# Side-chain replacements in a nanobody against Protein yippee-like

The target was Protein yippee-like, from Metazoa, and the sequence used may represent one domain of it. The site lay across several strands, their neighboring loops and a helical stretch, and it mixed hydrophobic, polar and charged side chains.

Target sequence: MVRISKPKTFQAYLDDCHRRYSCAHCRAHLANHDDLISKSFQGSQGRAYLFNSVVNVGCGPAEERVLLTGLHAVADIHCNCKTTLGWKYEQAFESSQKYKEGKYIIELNHMIKDNGWD

The binder was a nanobody, a single antibody domain with three variable loops (CDR1, CDR2 and CDR3) on a conserved framework.

Starting binder: QVQLVESGGGLVQAGGSLRLSCAASGFTVSTNEMGWYRQAPGKEREFVAAIESIGGSTYYADSVKGRFTISRDNAKNTVYLQMNSLKPEDTAVYYCAVADSRGRGGGESVGYWGQGTQVTVSS

Predicted structure:
Amino acid sequence: MVRISKPKTFQAYLDDCHRRYSCAHCRAHLANHDDLISKSFQGSQGRAYLFNSVVNVGCGPAEERVLLTGLHAVADIHCNCKTTLGWKYEQAFESSQKYKEGKYIIELNHMIKDNGWD
Amino acid sequence: QVQLVESGGGLVQAGGSLRLSCAASGFTVSTNEMGWYRQAPGKEREFVAAIESIGGSTYYADSVKGRFTISRDNAKNTVYLQMNSLKPEDTAVYYCAVADSRGRGGGESVGYWGQGTQVTVSS
């Protein structure tokens, strides 16, 4: 086994027995299918998925944005490899939208399904 | 090329009803997230209602929940806001909005606004 240093700076690995989403660019593990909350989101380049939790991502600064469902504070997220992935909901100001707080959007174009899908 | 034209505003007595329409051109309402905001004099624009493109789920501000209903007619490329049990505090300019899929926040960010239609509720 090759000694791990730079390519293995991943904070976490997901089990092979879970249906997994990984970064399309560097194959870092991003999310377990079991953490998928909703497939009914849209990103800038197509569909996006809402996840309860993700791994191997960094967040940019939170910014207030006017969304169709009211004011939100959101932060862009990126893979450890710097590929842009989507955003994190930091705060939702409408009560109907509070379920999104602390949750992550990853755009489908930035993910691959690489374990247990067939 | 995106245009949103609101209509159906006017003066109504408290307890009354109005139906606002938002005719869309330059895009298809069935495949875009759409919503309504309102702005009273001296206040910031505030969220009223939204309808998702996928699944058709609807969302409302707490102040209008149970009284207002957002809907769409895909054949007419039009979004509606049915407003019942109107109160003087509902007096505002009502704006139709559509998400800009290229914006930050993905397909949820407001990208385009209509010019607005005035709703005045007298006591």

Numbering runs sequentially along each chain and follows no antibody convention. All structures and binding outcomes here were computed, and none was measured. Each mutant was made from the best design so far, called the incumbent, and compared with it.

In the starting model, binder framework residues Y37 and F47 lay against the target segment from V66 to G70. In CDR3, binder E108 reached target K100 and Y89, while binder R104 paired with target E63.

## G105S and E108I

The predicted affinity of this CDR3 double mutant came out far behind the incumbent's. Binder G105 had only grazed target R65 and W87. Binder E108 had packed against target F41, L67 and Y89, with a hydrogen bond to Y89, a salt bridge to K100 and a backbone hydrogen bond to L68.

The mutant gave no reliable model of the complex. Isoleucine cannot make glutamate's polar side-chain bonds, a plausible cause, but the two replacements were not separated.

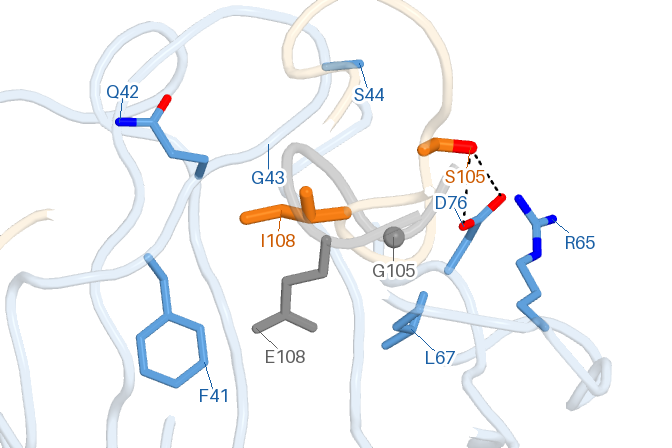
Binder G105S and E108I with target residues including F41, R65 and L67; old side chains are gray, new ones orange and the target's residues blue. These views use one predicted model apiece and draw its polar contacts as dashes; the text follows the consensus of the predictions, so the two can differ.

## G105F

G105F seemed to enhance predicted affinity, and the mutant became the incumbent. Where glycine had offered no side chain, phenylalanine packed against target R65, V74 and W87. An aromatic ring suits such a patch, since it can lie against valine, tryptophan and the aliphatic part of arginine.

Binder R104 also gained a salt bridge to target D76. The new contacts apparently outweighed the loss of packing by binder A50 and Y59 on target T69, and by binder A99 on target L68.

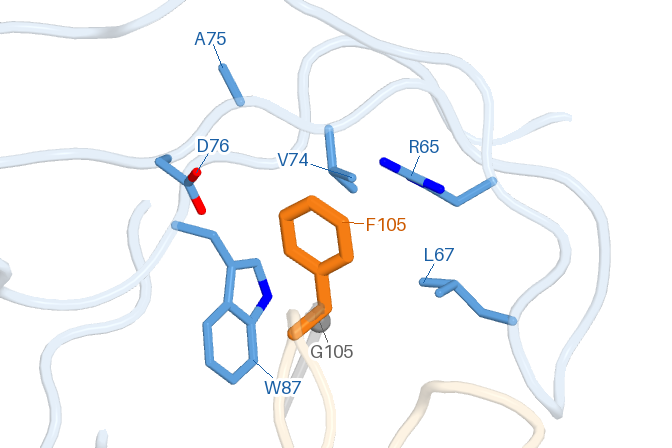
Binder G105F with target R65, V74, D76 and W87.

## E108D

E108D was predicted to be neutral for binding, so the incumbent stayed. Aspartate carries the same charge on a chain one carbon shorter. It lost packing against target F41 and Y89 but kept the hydrogen bond to Y89, the salt bridge to K100 and the contacts with L67 and L68. In this setting, preserving the polar bonds appeared to be enough.

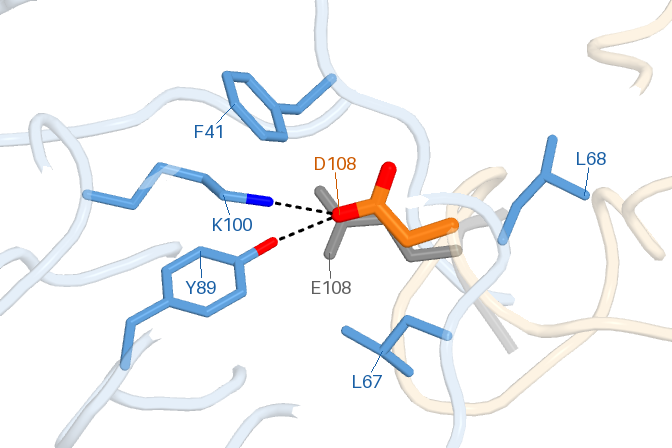
Binder E108D with target F41, L67, L68, Y89 and K100.

## S101R

With S101R, the modelled binder held the target about as firmly, and the replacement was dropped. The CDR3 serine had skimmed target G43 and S44, and arginine merely extended that light contact to Q42. Its charge found no salt-bridge partner, and binder E108 lost its packing on target F41.

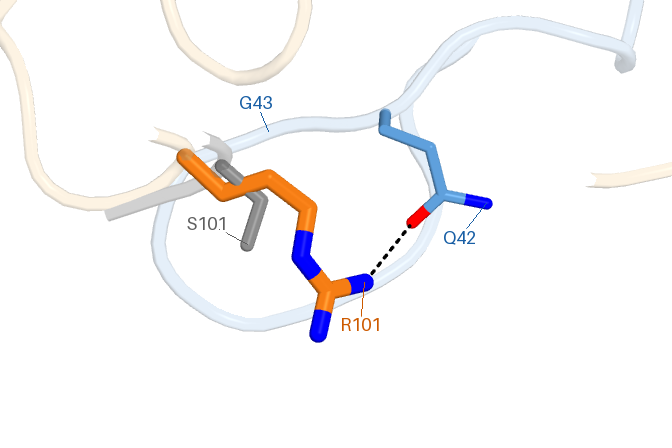
Binder S101R with target Q42 and G43.

## M34G and G35W

Set against the incumbent, this CDR1 mutant fell far behind in computed affinity and was discarded. Both original residues had made only marginal contact with target L68, and the mutant could not be placed with confidence. Position 34 usually points into a nanobody's core, so removing methionine may have disturbed the fold. Tryptophan may equally have crowded the interface.

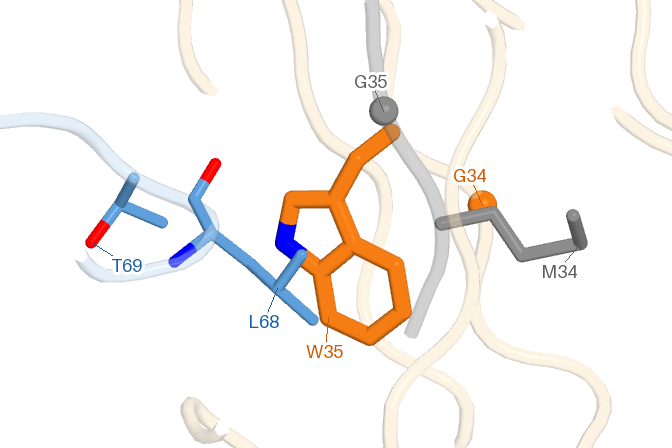
Binder M34G and G35W with target L68 and T69.

## I54F

I54F seemed to leave predicted affinity intact, and the incumbent was retained. Neither isoleucine nor phenylalanine at this CDR2 position made a consistent contact with the target. The larger hydrophobic group presumably had no surface within reach to bury.

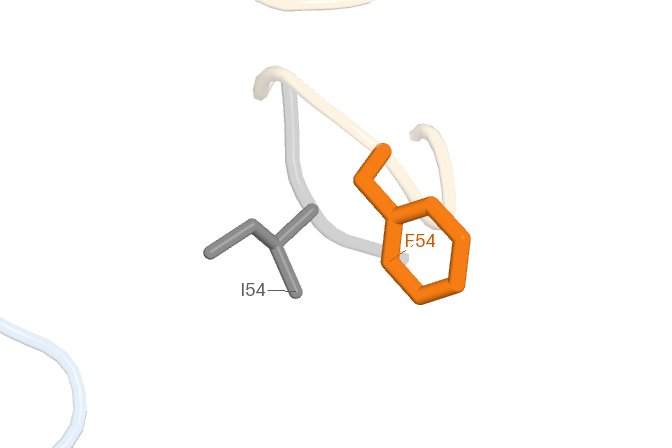
Binder I54F, with the old binder laid onto the new pose and no target residue near enough to draw.

## A99F and R104Y

The computed effect of this CDR3 pair was strongly unfavorable for binding, and neither replacement was kept. Binder A99 had just touched target L68. Binder R104 had formed salt bridges with target E63 and D76, although it also lay near the like charge of target R65.

No dependable pose emerged. Phenylalanine may have been too bulky beside target L68, and tyrosine gave up the salt bridges, but their separate effects were unknown.

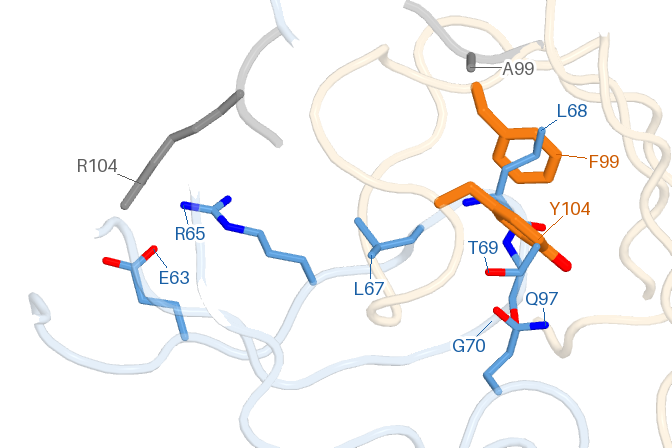
Binder A99F and R104Y, laid onto the earlier design's pose, with target residues including E63, R65 and L68.

## A99G

With A99G, the binder was predicted to hold the target more firmly, and this mutant took over as incumbent. Glycine, like alanine, only brushed target L68, so the contact changes lay elsewhere. Binder A50 regained packing on target T69, binder Y59 met target S96, and binder E108 added a hydrogen bond to target T69.

Packing was lost between binder E33 and target L68, and between binder E108 and target F41 and Y89. Removing a methyl group, or freeing the backbone at the base of CDR3, may have let the binder settle differently.

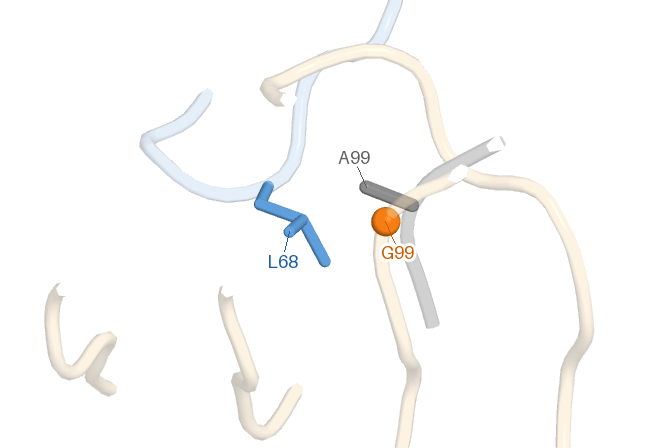
Binder A99G with target L68.

## F105G

The predicted affinity of the F105G mutant came out behind, so phenylalanine stayed. This reversal removed the packing against target R65, V74 and W87, and glycine made no lasting contact in its place. Binder E108 also lost its hydrogen bond to target T69. Although binder R104 no longer lay close to target R65, relief from that like charge evidently did not compensate.

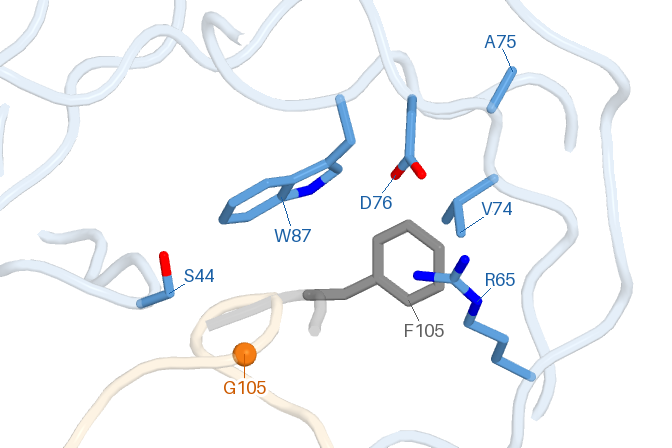
Binder F105G with target residues including R65, V74 and W87.

## E52F and R104P

Together, E52F and R104P seemed to raise predicted affinity, and both entered the incumbent. In CDR2, E52 had lacked a stable target contact, whereas phenylalanine packed against target F41 and T69. In CDR3, proline surrendered the salt bridges to target E63 and D76 and only grazed R65, but it removed the like charge beside that arginine.

Target Q42 gained hydrogen bonds from binder E33, S53 and the backbone of T31. Binder A50 and W113 lost packing on target T69 and V66, respectively. New aromatic packing and a stiffer CDR3 were both plausible contributors, and neither was tested alone.

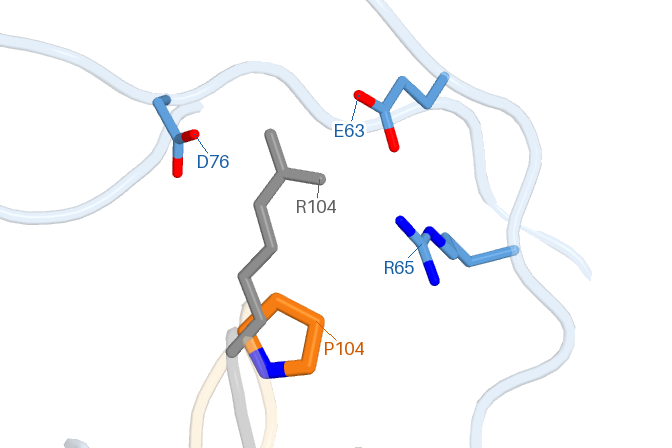
Binder R104P with target E63, R65 and D76.

## Y59T and E108V

This pair was predicted to be highly unfavorable for binding and was rejected. In the incumbent, Y59 of CDR2 packed against the target helix at S96, Q97 and Y99, and hydrogen-bonded to Y99. Binder E108 bonded to target T69, Y89 and K100.

The mutant yielded no trustworthy pose. Threonine has much less reach than tyrosine, and valine has no carboxylate, so either replacement could have removed an anchor.

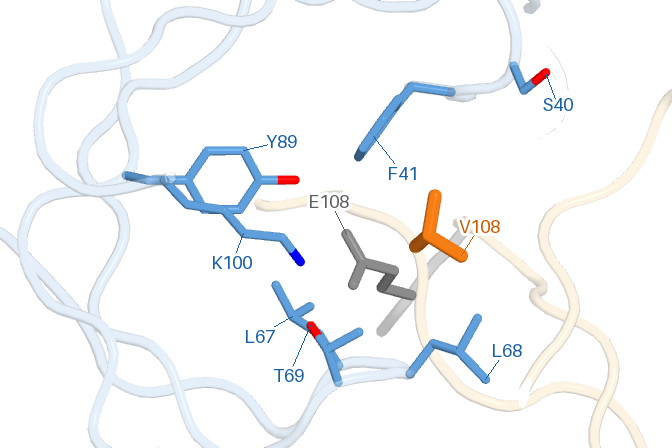
Binder E108V with target residues including T69, Y89 and K100.

## F105S

With F105S, the binder was expected to hold the target about as firmly, and the incumbent stood. Phenylalanine had covered target R65, V74, A75, D76 and W87. Serine instead hydrogen-bonded to target R65 and packed against L67.

Binder P104 gained packing and a backbone hydrogen bond to target R65, and binder A50 returned to target T69, while binder E33 lost its bond to target Q42. Polar contacts thus seemed able to substitute for the ring, at least with proline next door.

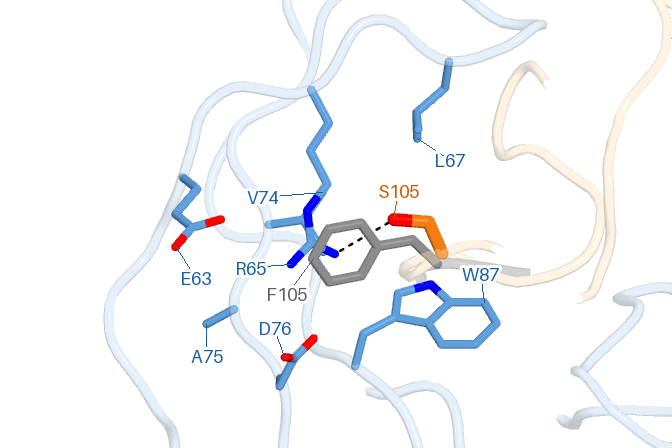
Binder F105S with target residues including R65, L67, V74 and W87.

## Y59W and G106Y

In predicted affinity, this mutant trailed the incumbent by a wide margin and was set aside. Binder Y59 had rested on the target helix and bonded to Y99, while G106 of CDR3 had lightly touched target Q42, G43 and W87. No credible pose was obtained. Tryptophan lacks tyrosine's hydroxyl, and a ring at 106 could have crowded the loop, but the cause remained unresolved.

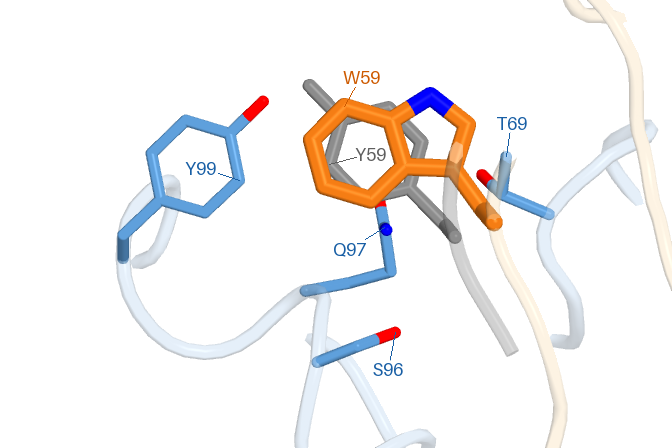
Binder Y59W with target T69, S96, Q97 and Y99.

## S109T

S109T appeared to leave computed affinity unchanged and was not carried forward. Both side chains at this CDR3 position only skirted target L67, so the extra methyl group added no real packing. The hydrogen bond from binder E33 to target Q42 disappeared without evident cost.

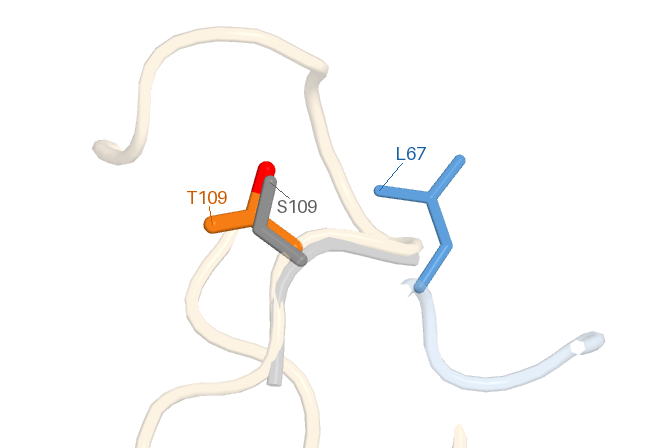
Binder S109T with target L67.

## G99P

The predicted effect of G99P on binding was strongly unfavorable, and glycine was retained. Proline touched target L68 as lightly as glycine had. Elsewhere, binder V110 and W113 gained contact with target V66, while the binder lost the T31 bond to target Q42, Y37 packing on target L68 and F52 packing on target F41.

Proline restricts the backbone and may have shifted CDR3 and the binder's seating. This fitted the earlier preference for glycine over alanine.

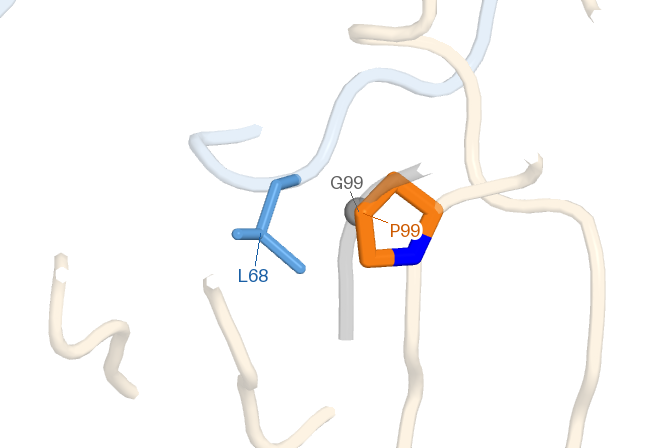
Binder G99P with target L68.

## E108S

With E108S, the modelled binder held the target far less firmly, and the incumbent remained. Serine kept the packing on target L67 and the backbone bond to L68, but lost the hydrogen bonds to T69 and Y89 and the salt bridge to K100. Binder E33 and Y59 also lost contact with target Q42 and Q97, respectively. A short, neutral side chain apparently could not stand in for the carboxylate.

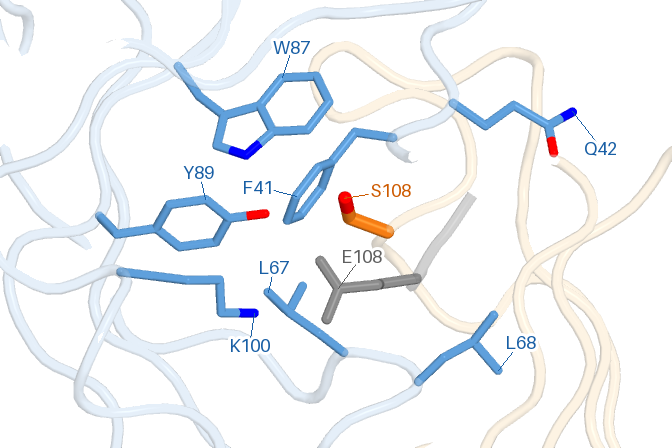
Binder E108S with target residues including L67, L68, Y89 and K100.

## E108D with F52, G99 and P104 present

The predicted affinity of the E108D mutant came out far behind this incumbent's, so glutamate stayed. Aspartate retained the salt bridge to target K100 and the contacts with L67, L68 and T69. It added hydrogen bonds to the backbone of target L68 and T69, but no longer bonded to Y89.

Binder E33 again lost target Q42, though that had also happened in neutral mutants. The missing Y89 bond was the likelier explanation, since aspartate had preserved it when the same replacement was neutral. Tolerance of a conservative replacement evidently depended on the surrounding design.

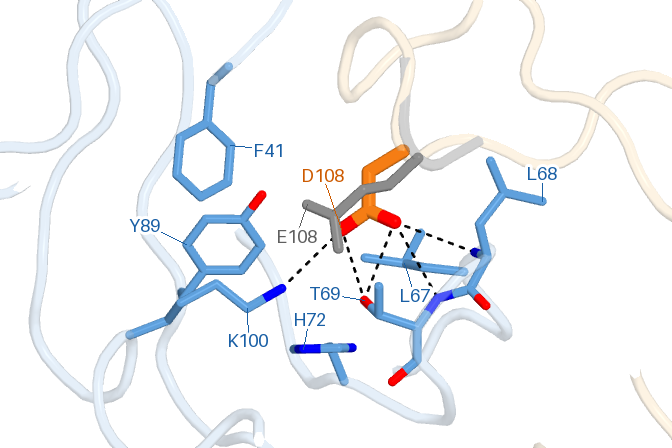
Binder E108D with target residues including L68, T69, Y89 and K100.

## The resulting design

The best design carried E52F, A99G, R104P and G105F. It was predicted to bind far better than the starting nanobody, and its interface was modelled with confidence.

Final binder: QVQLVESGGGLVQAGGSLRLSCAASGFTVSTNEMGWYRQAPGKEREFVAAIFSIGGSTYYADSVKGRFTISRDNAKNTVYLQMNSLKPEDTAVYYCAVGDSRGPFGGESVGYWGQGTQVTVSS

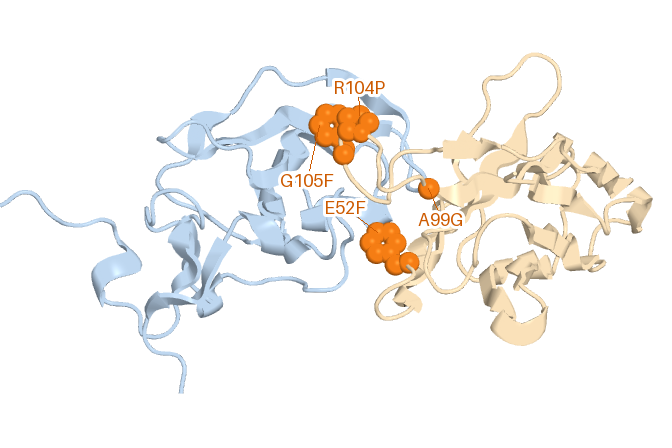
The whole final complex, with the target pale blue, the binder pale orange and side chains that differ from the start as orange spheres.

## What the predictions favor

The predictions favored a binder that covered the target segment from V66 to G70, here with framework Y37 and F47 and with V110 of CDR3. Beside that segment, they favored a carboxylate at binder 108 able to reach both target K100 and Y89. Glutamate did so throughout, whereas aspartate did so only in an earlier design.

Binder 105 did better with a side chain that engaged the patch around target R65, either phenylalanine by packing or serine by hydrogen bonding. Binder 99 did best as glycine. Phenylalanine at 52, against target F41 and T69, was favored jointly with proline at 104. Binder Y59 on the target helix and the hydrogen bonds to target Q42 completed the modelled interface, although their individual worth was not isolated.

The replacements to avoid, by these predictions, were proline at 99, glycine at 105 and short side chains at 108. Bulky residues at 35, 99 or 106, hydrophobic ones at 108 and replacements of Y59 were also suspect, but appeared only in double mutants. Larger side chains at 54, 101 and 109 brought no predicted gain.